The target is bS6, a protein of the small subunit of the bacterial ribosome, and the binder is a nanobody.

Target sequence: MLTEYEMVTLFHPRLDEEGVEQVSQWLQDRIASLGGEDITVIPWGRRKLAYPIQKQLEATYIQIDFKLDGSRVAELTRAMRIHEDIMRQLVVRKQDL

Starting nanobody: EVQLQASGGGLVQPGGSLRLSCAASGIRSIGFDMSWYRQAPGKQREVVATIAVAGGPNYQDSVEGRFTISRDMAKNTVYLQMNSLKPEDTAVYFCNAKDMRSDGEEYWGQGTQVTVSS

Folding the sequences together gives this model.
């Protein structure tokens, strides 16, 4: 059974447009490999941070909506936490919004 | 339309606790940074705690370890648990929502008074 999720990610500002696209595609491929479906990418653009993260004052924000088995979400977020260009991520179930 | 209602202020003795609530309406995604600010008489409004989009909580040094910000997404409510209160925490407390999807448009709640006095 797939659950609907809304995820926001913060990419390191060193990534240019091509870099953002490459990491975004990597995320989409990872979600799909875990059995995810209905993947939609919604870029928010570069934004100033409320407080420094990894000594950065801004980040590129990307929202990704998807359906995924809840048992696989930890596997996704673990892969994201070790990715050097992903500074932060937050995943919530759409029904909890 | 985003609307914020802050509540939970009051008068307490030093060492006491209060829990502030900020009920939000019109927030239907995880795209908002939520913050508590305070303003003491004769001083500028200052950020006390923030729970950012995709980030953990962040605190002003003077309150870290004593205050805890939290967010209940299902209730659209942000809380500030204030423990070990000191007279210097006396201020009007305001909640703030910043829409990170729309270039940082901000919304403010009405303030709630916190007074810490013997």
């Amino acid at each position: 059974m797939l659950t609907e999720y809304e995820m926001v990610t913060l990419f390191h500002p060193r990534l240019d447009e091509e870099g953002v696209e490459q990491v975004s595609q990597w995320l989409q491929d990872r979600i799909a490999s875990l059995g995810g479906e209905d993947i939609t990418v919604i870029p928010w653009g570069r934004r100033k941070l409320a407080y420094p993260i990894q000594k950065q004052l801004e980040a590129t924000y990307i929202q990704i909506d998807f359906k995924l088995d809840g048992s696989r979400v930890a596997e996704l977020t673990r892969a994201m936490r070790i990715h050097e260009d992903i500074m932060r991520q937050l995943v919530v179930r759409k029904q909890d919004l | 339309e985003v609307q914020l209602q802050a509540s939970g202020g009051g008068l307490v003795q030093p060492g006491g606790s209060l829990r502030l609530s900020c009920a939000a309406s019109g927030i239907r995604s995880i795209g908002f940074d939520m913050s508590w600010y305070r303003q003491a008489p004769g001083k500028q409004r200052e950020v006390v705690a923030t729970i950012a989009v995709a980030g953990g909580p962040n605190y002003q040094d003077s309150v870290e370890g004593r205050f805890t910000i939290s967010r209940d997404m299902a209730k659209n409510t942000v809380y500030l648990q204030m423990n070990s209160l000191k007279p210097e925490d006396t201020a009007v407390y305001f909640c703030n929502a910043k829409d990170m999807r729309s270039d940082g448009e901000e919304y403010w709640g009405q303030g709630t008074q916190v007074t810490v006095s013997s």

Residues are numbered sequentially along each chain, with no antibody numbering scheme. The site on the target is mostly a face of β-strands, bearing E6, V8, L10, W44, R47, Y61, Q63, L90 and V92, bordered by loop residues such as A50, Y51, I53 and L97. All structures and binding effects here are computed, and only experiments could confirm them.

## Mutant 1: D33L

Problem: Say whether D33L is predicted to hurt or help binding to the target.

Solution: It hurts badly. The binder's D33, in CDR1, only grazes the target's A50, yet with leucine there the complex cannot be modelled reliably. So slight a contact does not explain the drop. The starting design stays.

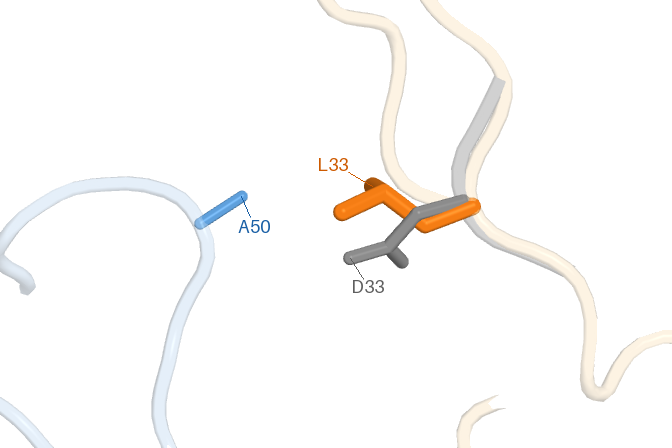
D33L beside the target's A50, with the mutant laid onto the earlier pose, the old side chain gray, the new one orange and target residues blue. Only one of the repeated predictions is pictured each time, with dashes for its possible hydrogen bonds; the description keeps to bonds found in a majority of the models.

## Mutant 2: R28K

Problem: What's the predicted verdict on R28K?

Solution: Neutral. The binder's R28, in CDR1, brushes the target's L97, while lysine makes no lasting contact. The charge is kept, and in this pose there seems little to lose. The change is set aside.

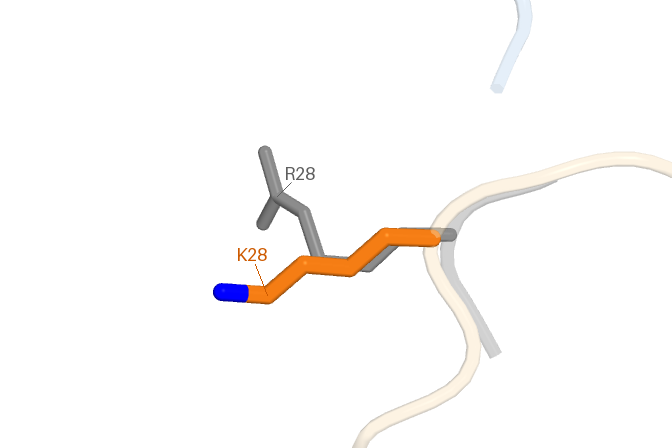
R28K, with no target residue near enough to draw.

## Mutant 3: M100D

Problem: Suppose someone swapped in M100D. Would that be a predicted upgrade?

Solution: No, a large downgrade. The binder's M100, in CDR3, lies against the target's W44 and R47 and hydrogen-bonds to R47 through the backbone. With aspartate, no credible pose emerges. An acid near arginine may look attractive, but a short, charged group probably cannot replace methionine's nonpolar cover of the tryptophan. M100 stays.

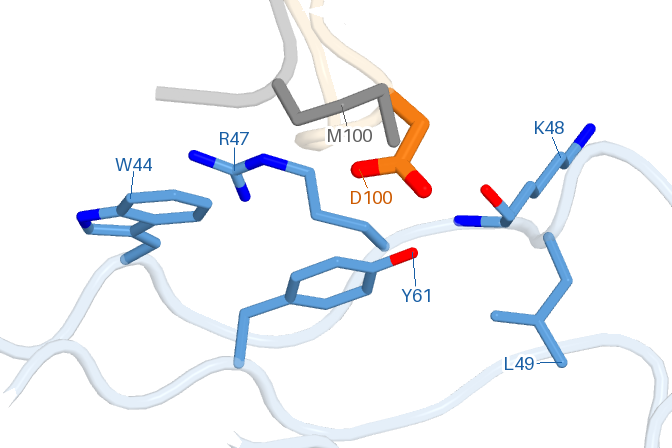
M100D, laid onto the earlier pose, among the target's W44, R47, K48, L49 and Y61.

## Mutant 4: V53I

Problem: Where does V53I land in predicted binding, relative to the best design so far?

Solution: On par. The binder's V53, in CDR2, nestles against the target's V8, W44 and Y61. Isoleucine keeps V8 and W44 but not Y61, and the binder's I30 loses the target's L90. The hydrophobic patch apparently accepts the extra carbon without rewarding it, and valine stays.

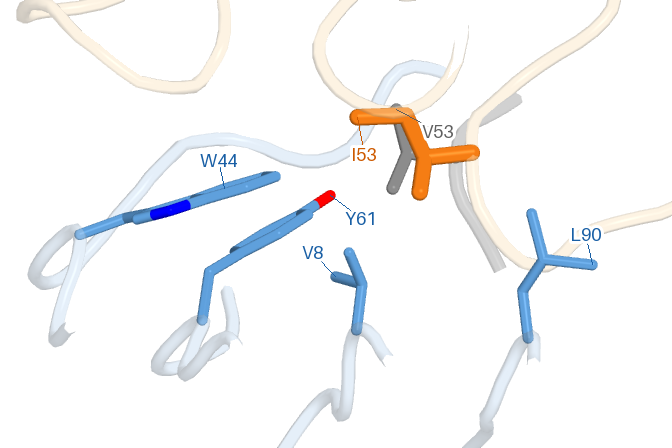
V53I with the target's V8, W44, Y61 and L90.

## Mutant 5: D33L, T50R, A54M

Problem: Would D33L, T50R and A54M together be expected to help or hurt the interaction?

Solution: Hurt. In CDR2, the binder's A54 touches the target's Q89 and L90, and methionine extends this to V8, L10 and R88. The binder's S29 also gains a hydrogen bond to the target's E6. However, binder positions 33 and 50 lose their faint contact with the target's A50, and CDR2 gives up contacts with V8 and Y51, including a backbone hydrogen bond. The drop is milder than with D33L alone, but blame cannot be apportioned. None of the changes is kept.

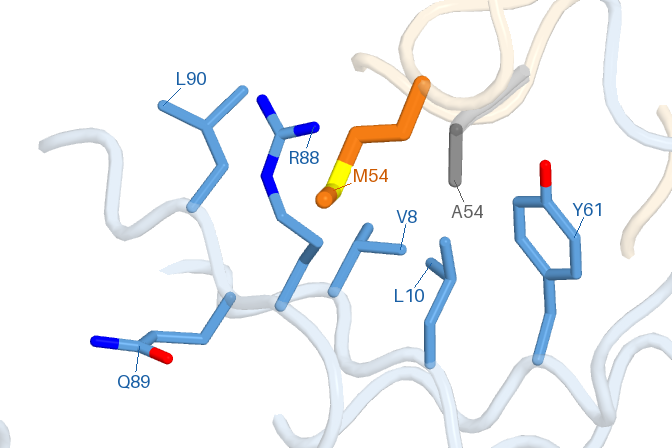
A54M with the target's V8, L10, R88, Q89 and L90, the old binder laid onto the new pose.

## Mutant 6: S29F

Problem: Summarise the predicted binding consequence of S29F.

Solution: Essentially unaltered binding. The binder's S29, in CDR1, skims the target's E6 and L97, and the phenyl ring finds no steady partner. The binder's framework M73 picks up the target's V92 while its I30 loses L90, perhaps an even trade. Serine stays.

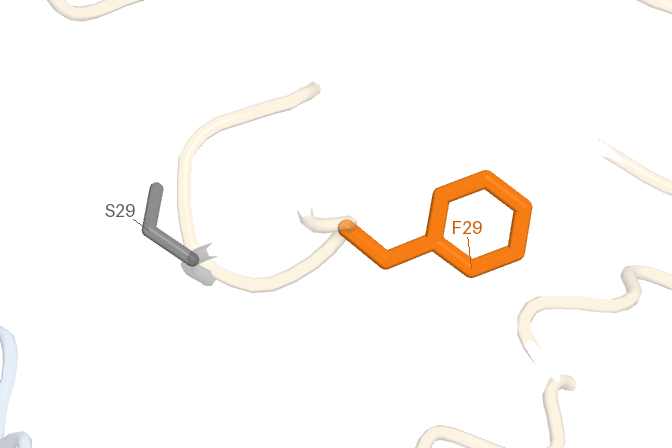
S29F, with the old binder laid onto the new pose and no target residue near enough to draw.

## Mutant 7: G31M, D33M, G55A

Problem: Say whether G31M, D33M and G55A together are predicted to hurt or help binding.

Solution: Neither. In CDR1, the binder's G31 only grazes the target's W44, whereas methionine lies across E6, V8 and W44. The binder's M33 has no lasting contact, and its A55, in CDR2, stays at the fringe, near the target's Y51 and Y61. The pose shifts, adding hydrogen bonds to the target's R93 and Y61, while the binder's I30 and A52 lose V8 and Y51 respectively. Gains and losses seem to cancel, and the starting design stays.

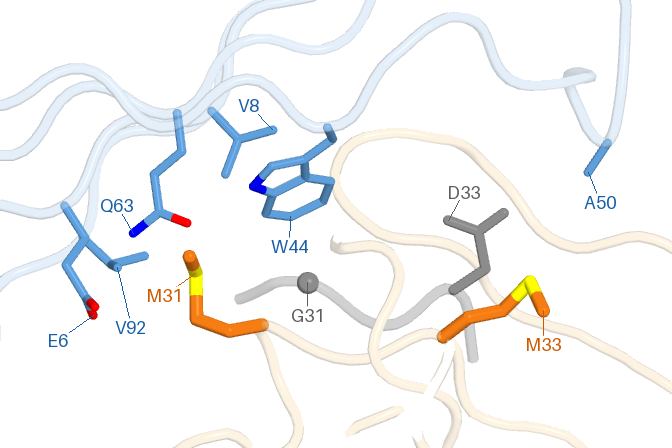
G31M and D33M with the target's E6, V8, W44 and A50.

## Mutant 8: I30L

Problem: What's the predicted verdict on I30L?

Solution: Favourable: binding improves. The binder's I30, in CDR1, touches the target's E6, V8, L90, V92 and L97. Leucine keeps only E6 and V8, while in CDR3 the binder's S102 gains a backbone hydrogen bond to the target's R47. Moving the side chain's branch outward may let the loops settle better, though the local contacts do not show why. I30L is carried forward into the best design so far.

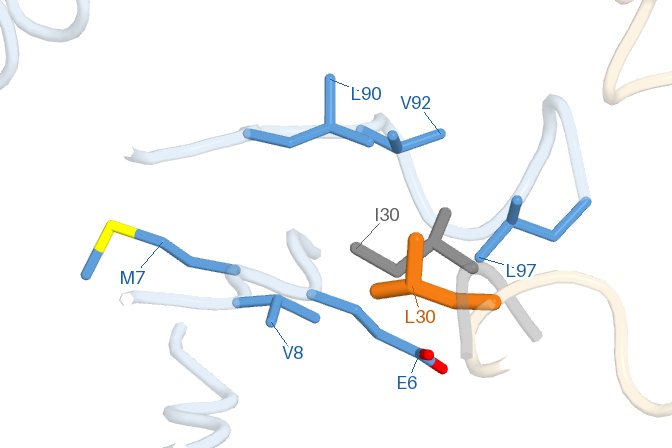
I30L with the target's E6, M7, V8, L90, V92 and L97.

## Mutant 9: D103E

Problem: Suppose someone swapped in D103E. Would that be a predicted upgrade?

Solution: No, more of a wash. The binder's D103, in CDR3, has no stable contact, whereas the longer glutamate reaches the target's R47, without forming a salt bridge. The binder's A54 also gains a backbone hydrogen bond to the target's R88. These additions apparently count for little, and the change is not kept.

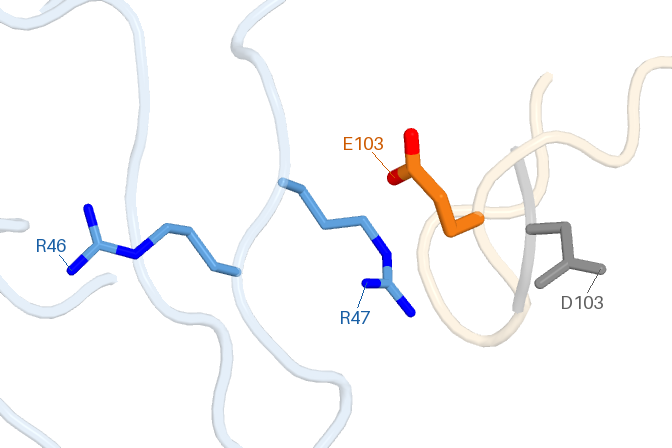
D103E with the target's R46 and R47.

## Mutant 10: R101I

Problem: Where does R101I land in predicted binding, relative to the best design so far?

Solution: Far below it. The binder's R101, in CDR3, rests on the target's W44, and isoleucine leaves no trustworthy pose. Arginine's long chain and flat, positive tip suit an aromatic ring, which a short, branched side chain probably cannot imitate. R101 stays.

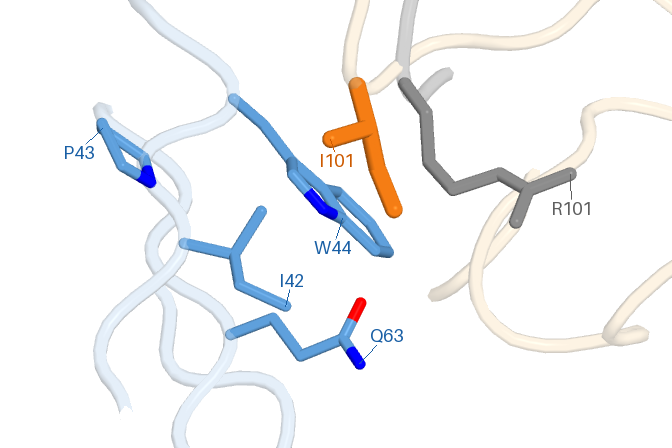
R101I with the target's I42, P43, W44 and Q63.

## Mutant 11: S102R

Problem: Would S102R be expected to help or hurt the interaction?

Solution: Neither, really. The binder's S102 has a backbone hydrogen bond to the target's R47. Arginine loses it and makes no steady contact, but the binder's neighbouring D103 now leans against R47, which may compensate. The change is set aside.

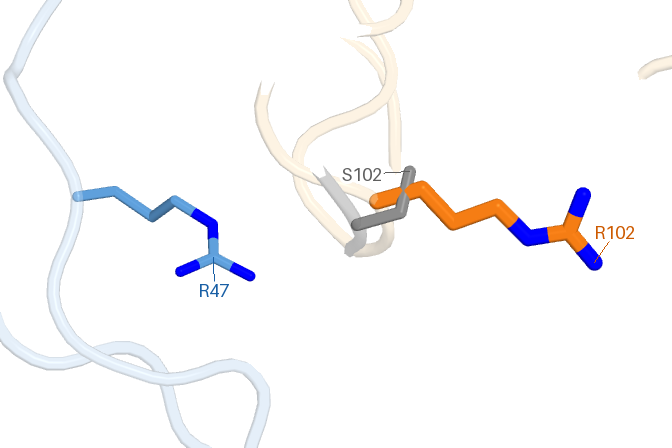
S102R with the target's R47.

## Mutant 12: G55I

Problem: Summarise the predicted binding consequence of G55I.

Solution: Enhanced binding. The binder's G55 has no side chain and only skirts the target's Y51 and R88. Isoleucine fits against the target's L10, Y51 and I53, likely filling a hydrophobic hollow that alanine did not fill in mutant 7. This seems to outweigh the lost contact between the binder's A52 and the target's Y51. G55I joins I30L in the best design so far.

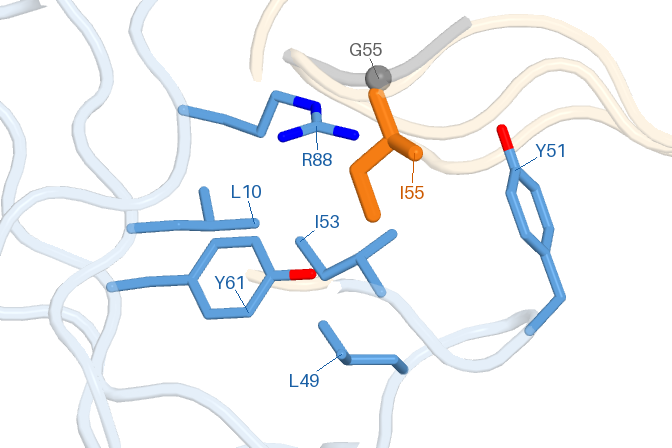
G55I with the target's L10, L49, Y51, I53, Y61 and R88.

## Mutant 13: S102T

Problem: Say whether S102T is predicted to hurt or help binding.

Solution: Neither. The backbone hydrogen bond from the binder's S102 to the target's R47 fades to a light touch with threonine. As in mutant 11, that bond appears dispensable. Serine stays.

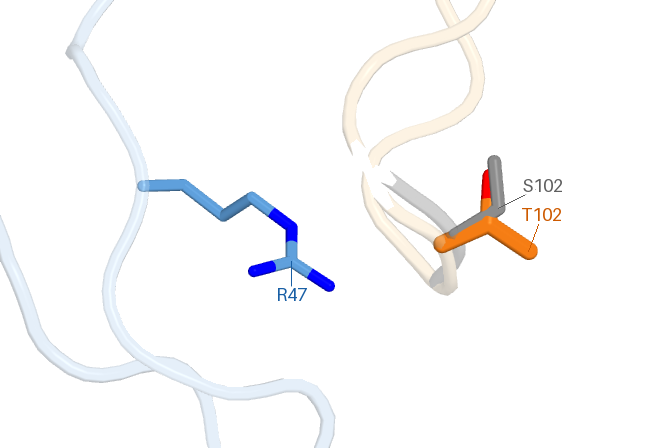
S102T with the target's R47.

## Mutant 14: R28K

Problem: What's the predicted verdict on R28K, now made alongside I30L and G55I?

Solution: Unfavourable, with weaker binding. In this design the binder's R28 forms a salt bridge with the target's E6. Lysine, shorter and without arginine's forked tip, holds no contact, and the binder's L30 reaching the target's V92 does not make up for it. The change that was neutral in mutant 2 probably costs more because there is now a bond to break. It is not kept.

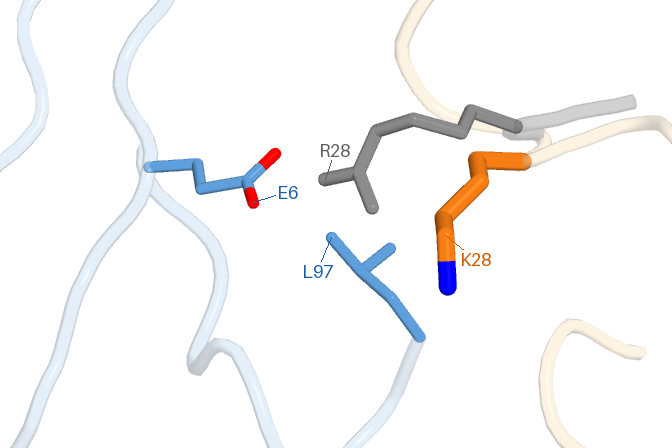
R28K with the target's E6 and L97.

## Mutant 15: M100Y

Problem: Suppose someone swapped in M100Y. Would that be a predicted upgrade?

Solution: No, a large downgrade. The binder's M100 now touches the target's W44, R47 and Y61. Tyrosine keeps W44 and R47, backbone hydrogen bond included, but loses Y61. The binder's I55 gains a backbone hydrogen bond to the target's Y51 but slips off L10, its M73 leaves L97, and its R101 loses a backbone hydrogen bond to R47. A rigid ring may unseat the interface where flexible methionine adapts. M100 stays.

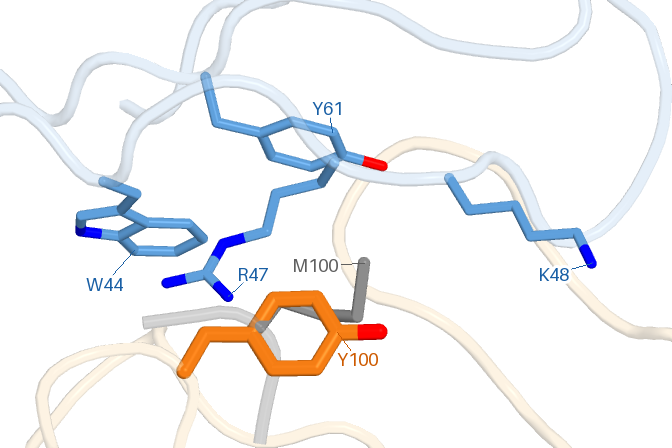
M100Y with the target's W44, R47, K48 and Y61.

## Mutant 16: R28K, G56P, R101N

Problem: Where does the mutant with R28K, G56P and R101N land in predicted binding, relative to the best design so far?

Solution: Far below it, with no dependable pose. All the replaced residues engage the target: R28 pairs with E6, G56 in CDR2 has a backbone hydrogen bond to Y51, and R101 contacts W44 and R47. Proline restricts the backbone and lacks an amide hydrogen, while asparagine lacks arginine's reach. R28K alone is already predicted to hurt, but the shares of the other changes are unknown. None is kept.

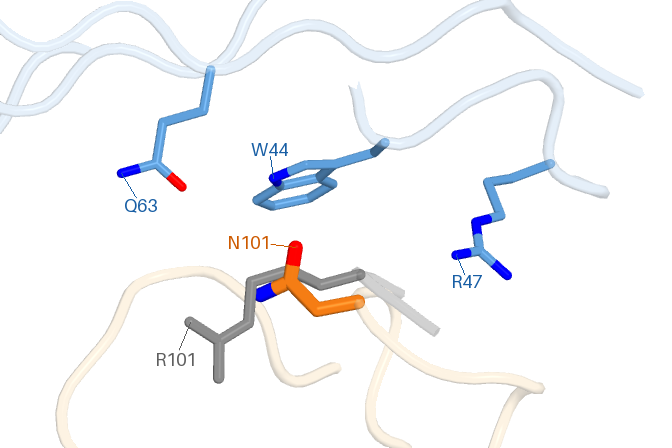
R101N with the target's W44, R47 and Q63.

## Mutant 17: R28Y, S102R, D103E

Problem: Would R28Y, S102R and D103E together be expected to help or hurt the interaction?

Solution: Help. The binder's Y28 trades arginine's salt bridge for hydrogen bonds to the target's E6 and Q63, and its ring lies against both and L97. The binder's R102 gives up serine's backbone hydrogen bond to the target's R47, but E103 forms a salt bridge with R47, which aspartate only brushed. The binder's A54 gains the target's Q89, and its V53 loses W44. S102R and D103E were each neutral in an earlier design and R28Y is untested alone, so the credit belongs to the group. All three are carried forward.

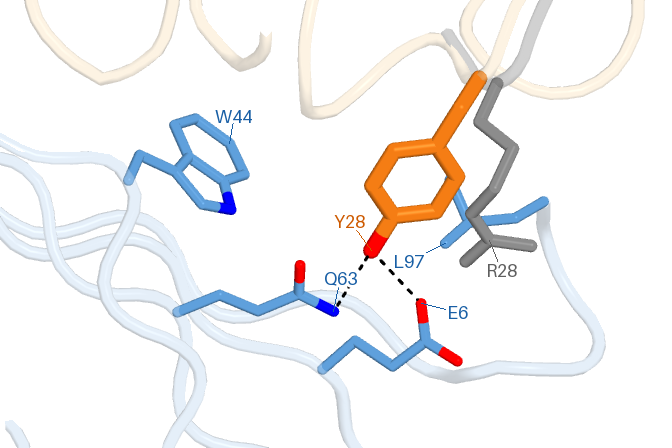
R28Y with the target's E6, W44, Q63 and L97.

## Mutant 18: A52T

Problem: Summarise the predicted binding consequence of A52T.

Solution: Sharply reduced binding. The binder's A52, in CDR2, lightly touches the target's A50 and Y51, and threonine just as lightly touches A50 and Y61. These contacts do not explain the loss, though a branched side chain might distort the loop. Alanine stays.

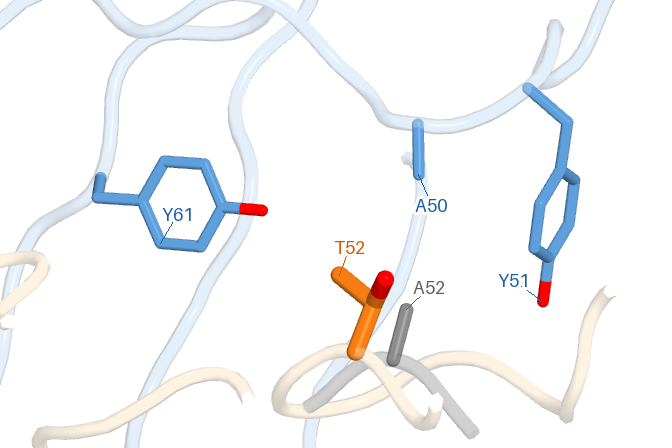
A52T with the target's A50, Y51 and Y61.

## The best design

Mutant 17 is the best overall, carrying R28Y, I30L, G55I, S102R and D103E. It is predicted to bind far better than the starting nanobody, with a confidently modelled interface.

Final sequence: EVQLQASGGGLVQPGGSLRLSCAASGIYSLGFDMSWYRQAPGKQREVVATIAVAIGPNYQDSVEGRFTISRDMAKNTVYLQMNSLKPEDTAVYFCNAKDMRREGEEYWGQGTQVTVSS

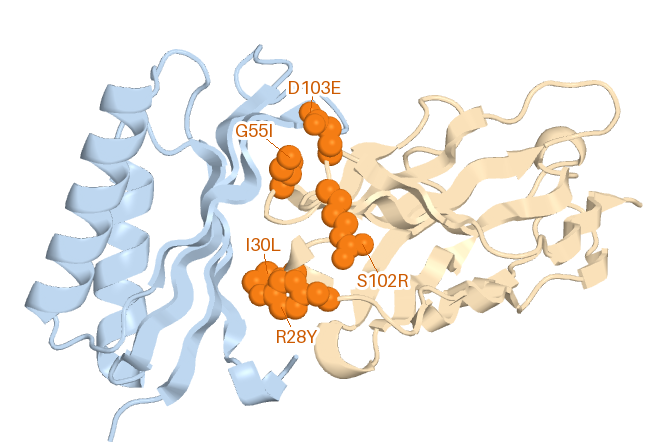
The whole final complex, with the target pale blue, the binder pale orange and side chains that differ from the start as orange spheres.

## What this target wants

The predictions favour nonpolar side chains of the right shape over the target's hydrophobic patches. The binder's L30 ends up covering the target's E6, M7, V8, L90 and V92, and its I55 fills the space by L10, Y51 and I53. Binder residues 56 to 58 hold the target's Y51, partly through backbone hydrogen bonds. Around the target's W44 and R47, the predictions favour flexible methionine at binder position 100 and long, positive arginine at 101.

At the edges, they favour side chains that reach polar partners. Binder position 28 does well with arginine or, in combination, tyrosine bonding to the target's E6. Glutamate at 103 pairs with the target's R47 in the best combination, while 102 tolerates serine, threonine or arginine.

The predictions argue against aspartate or tyrosine at binder position 100, isoleucine at 101, and lysine at 28 once that position engages the target's E6. They also disfavour D33L and A52T, so a residue with little target contact is not necessarily free to change.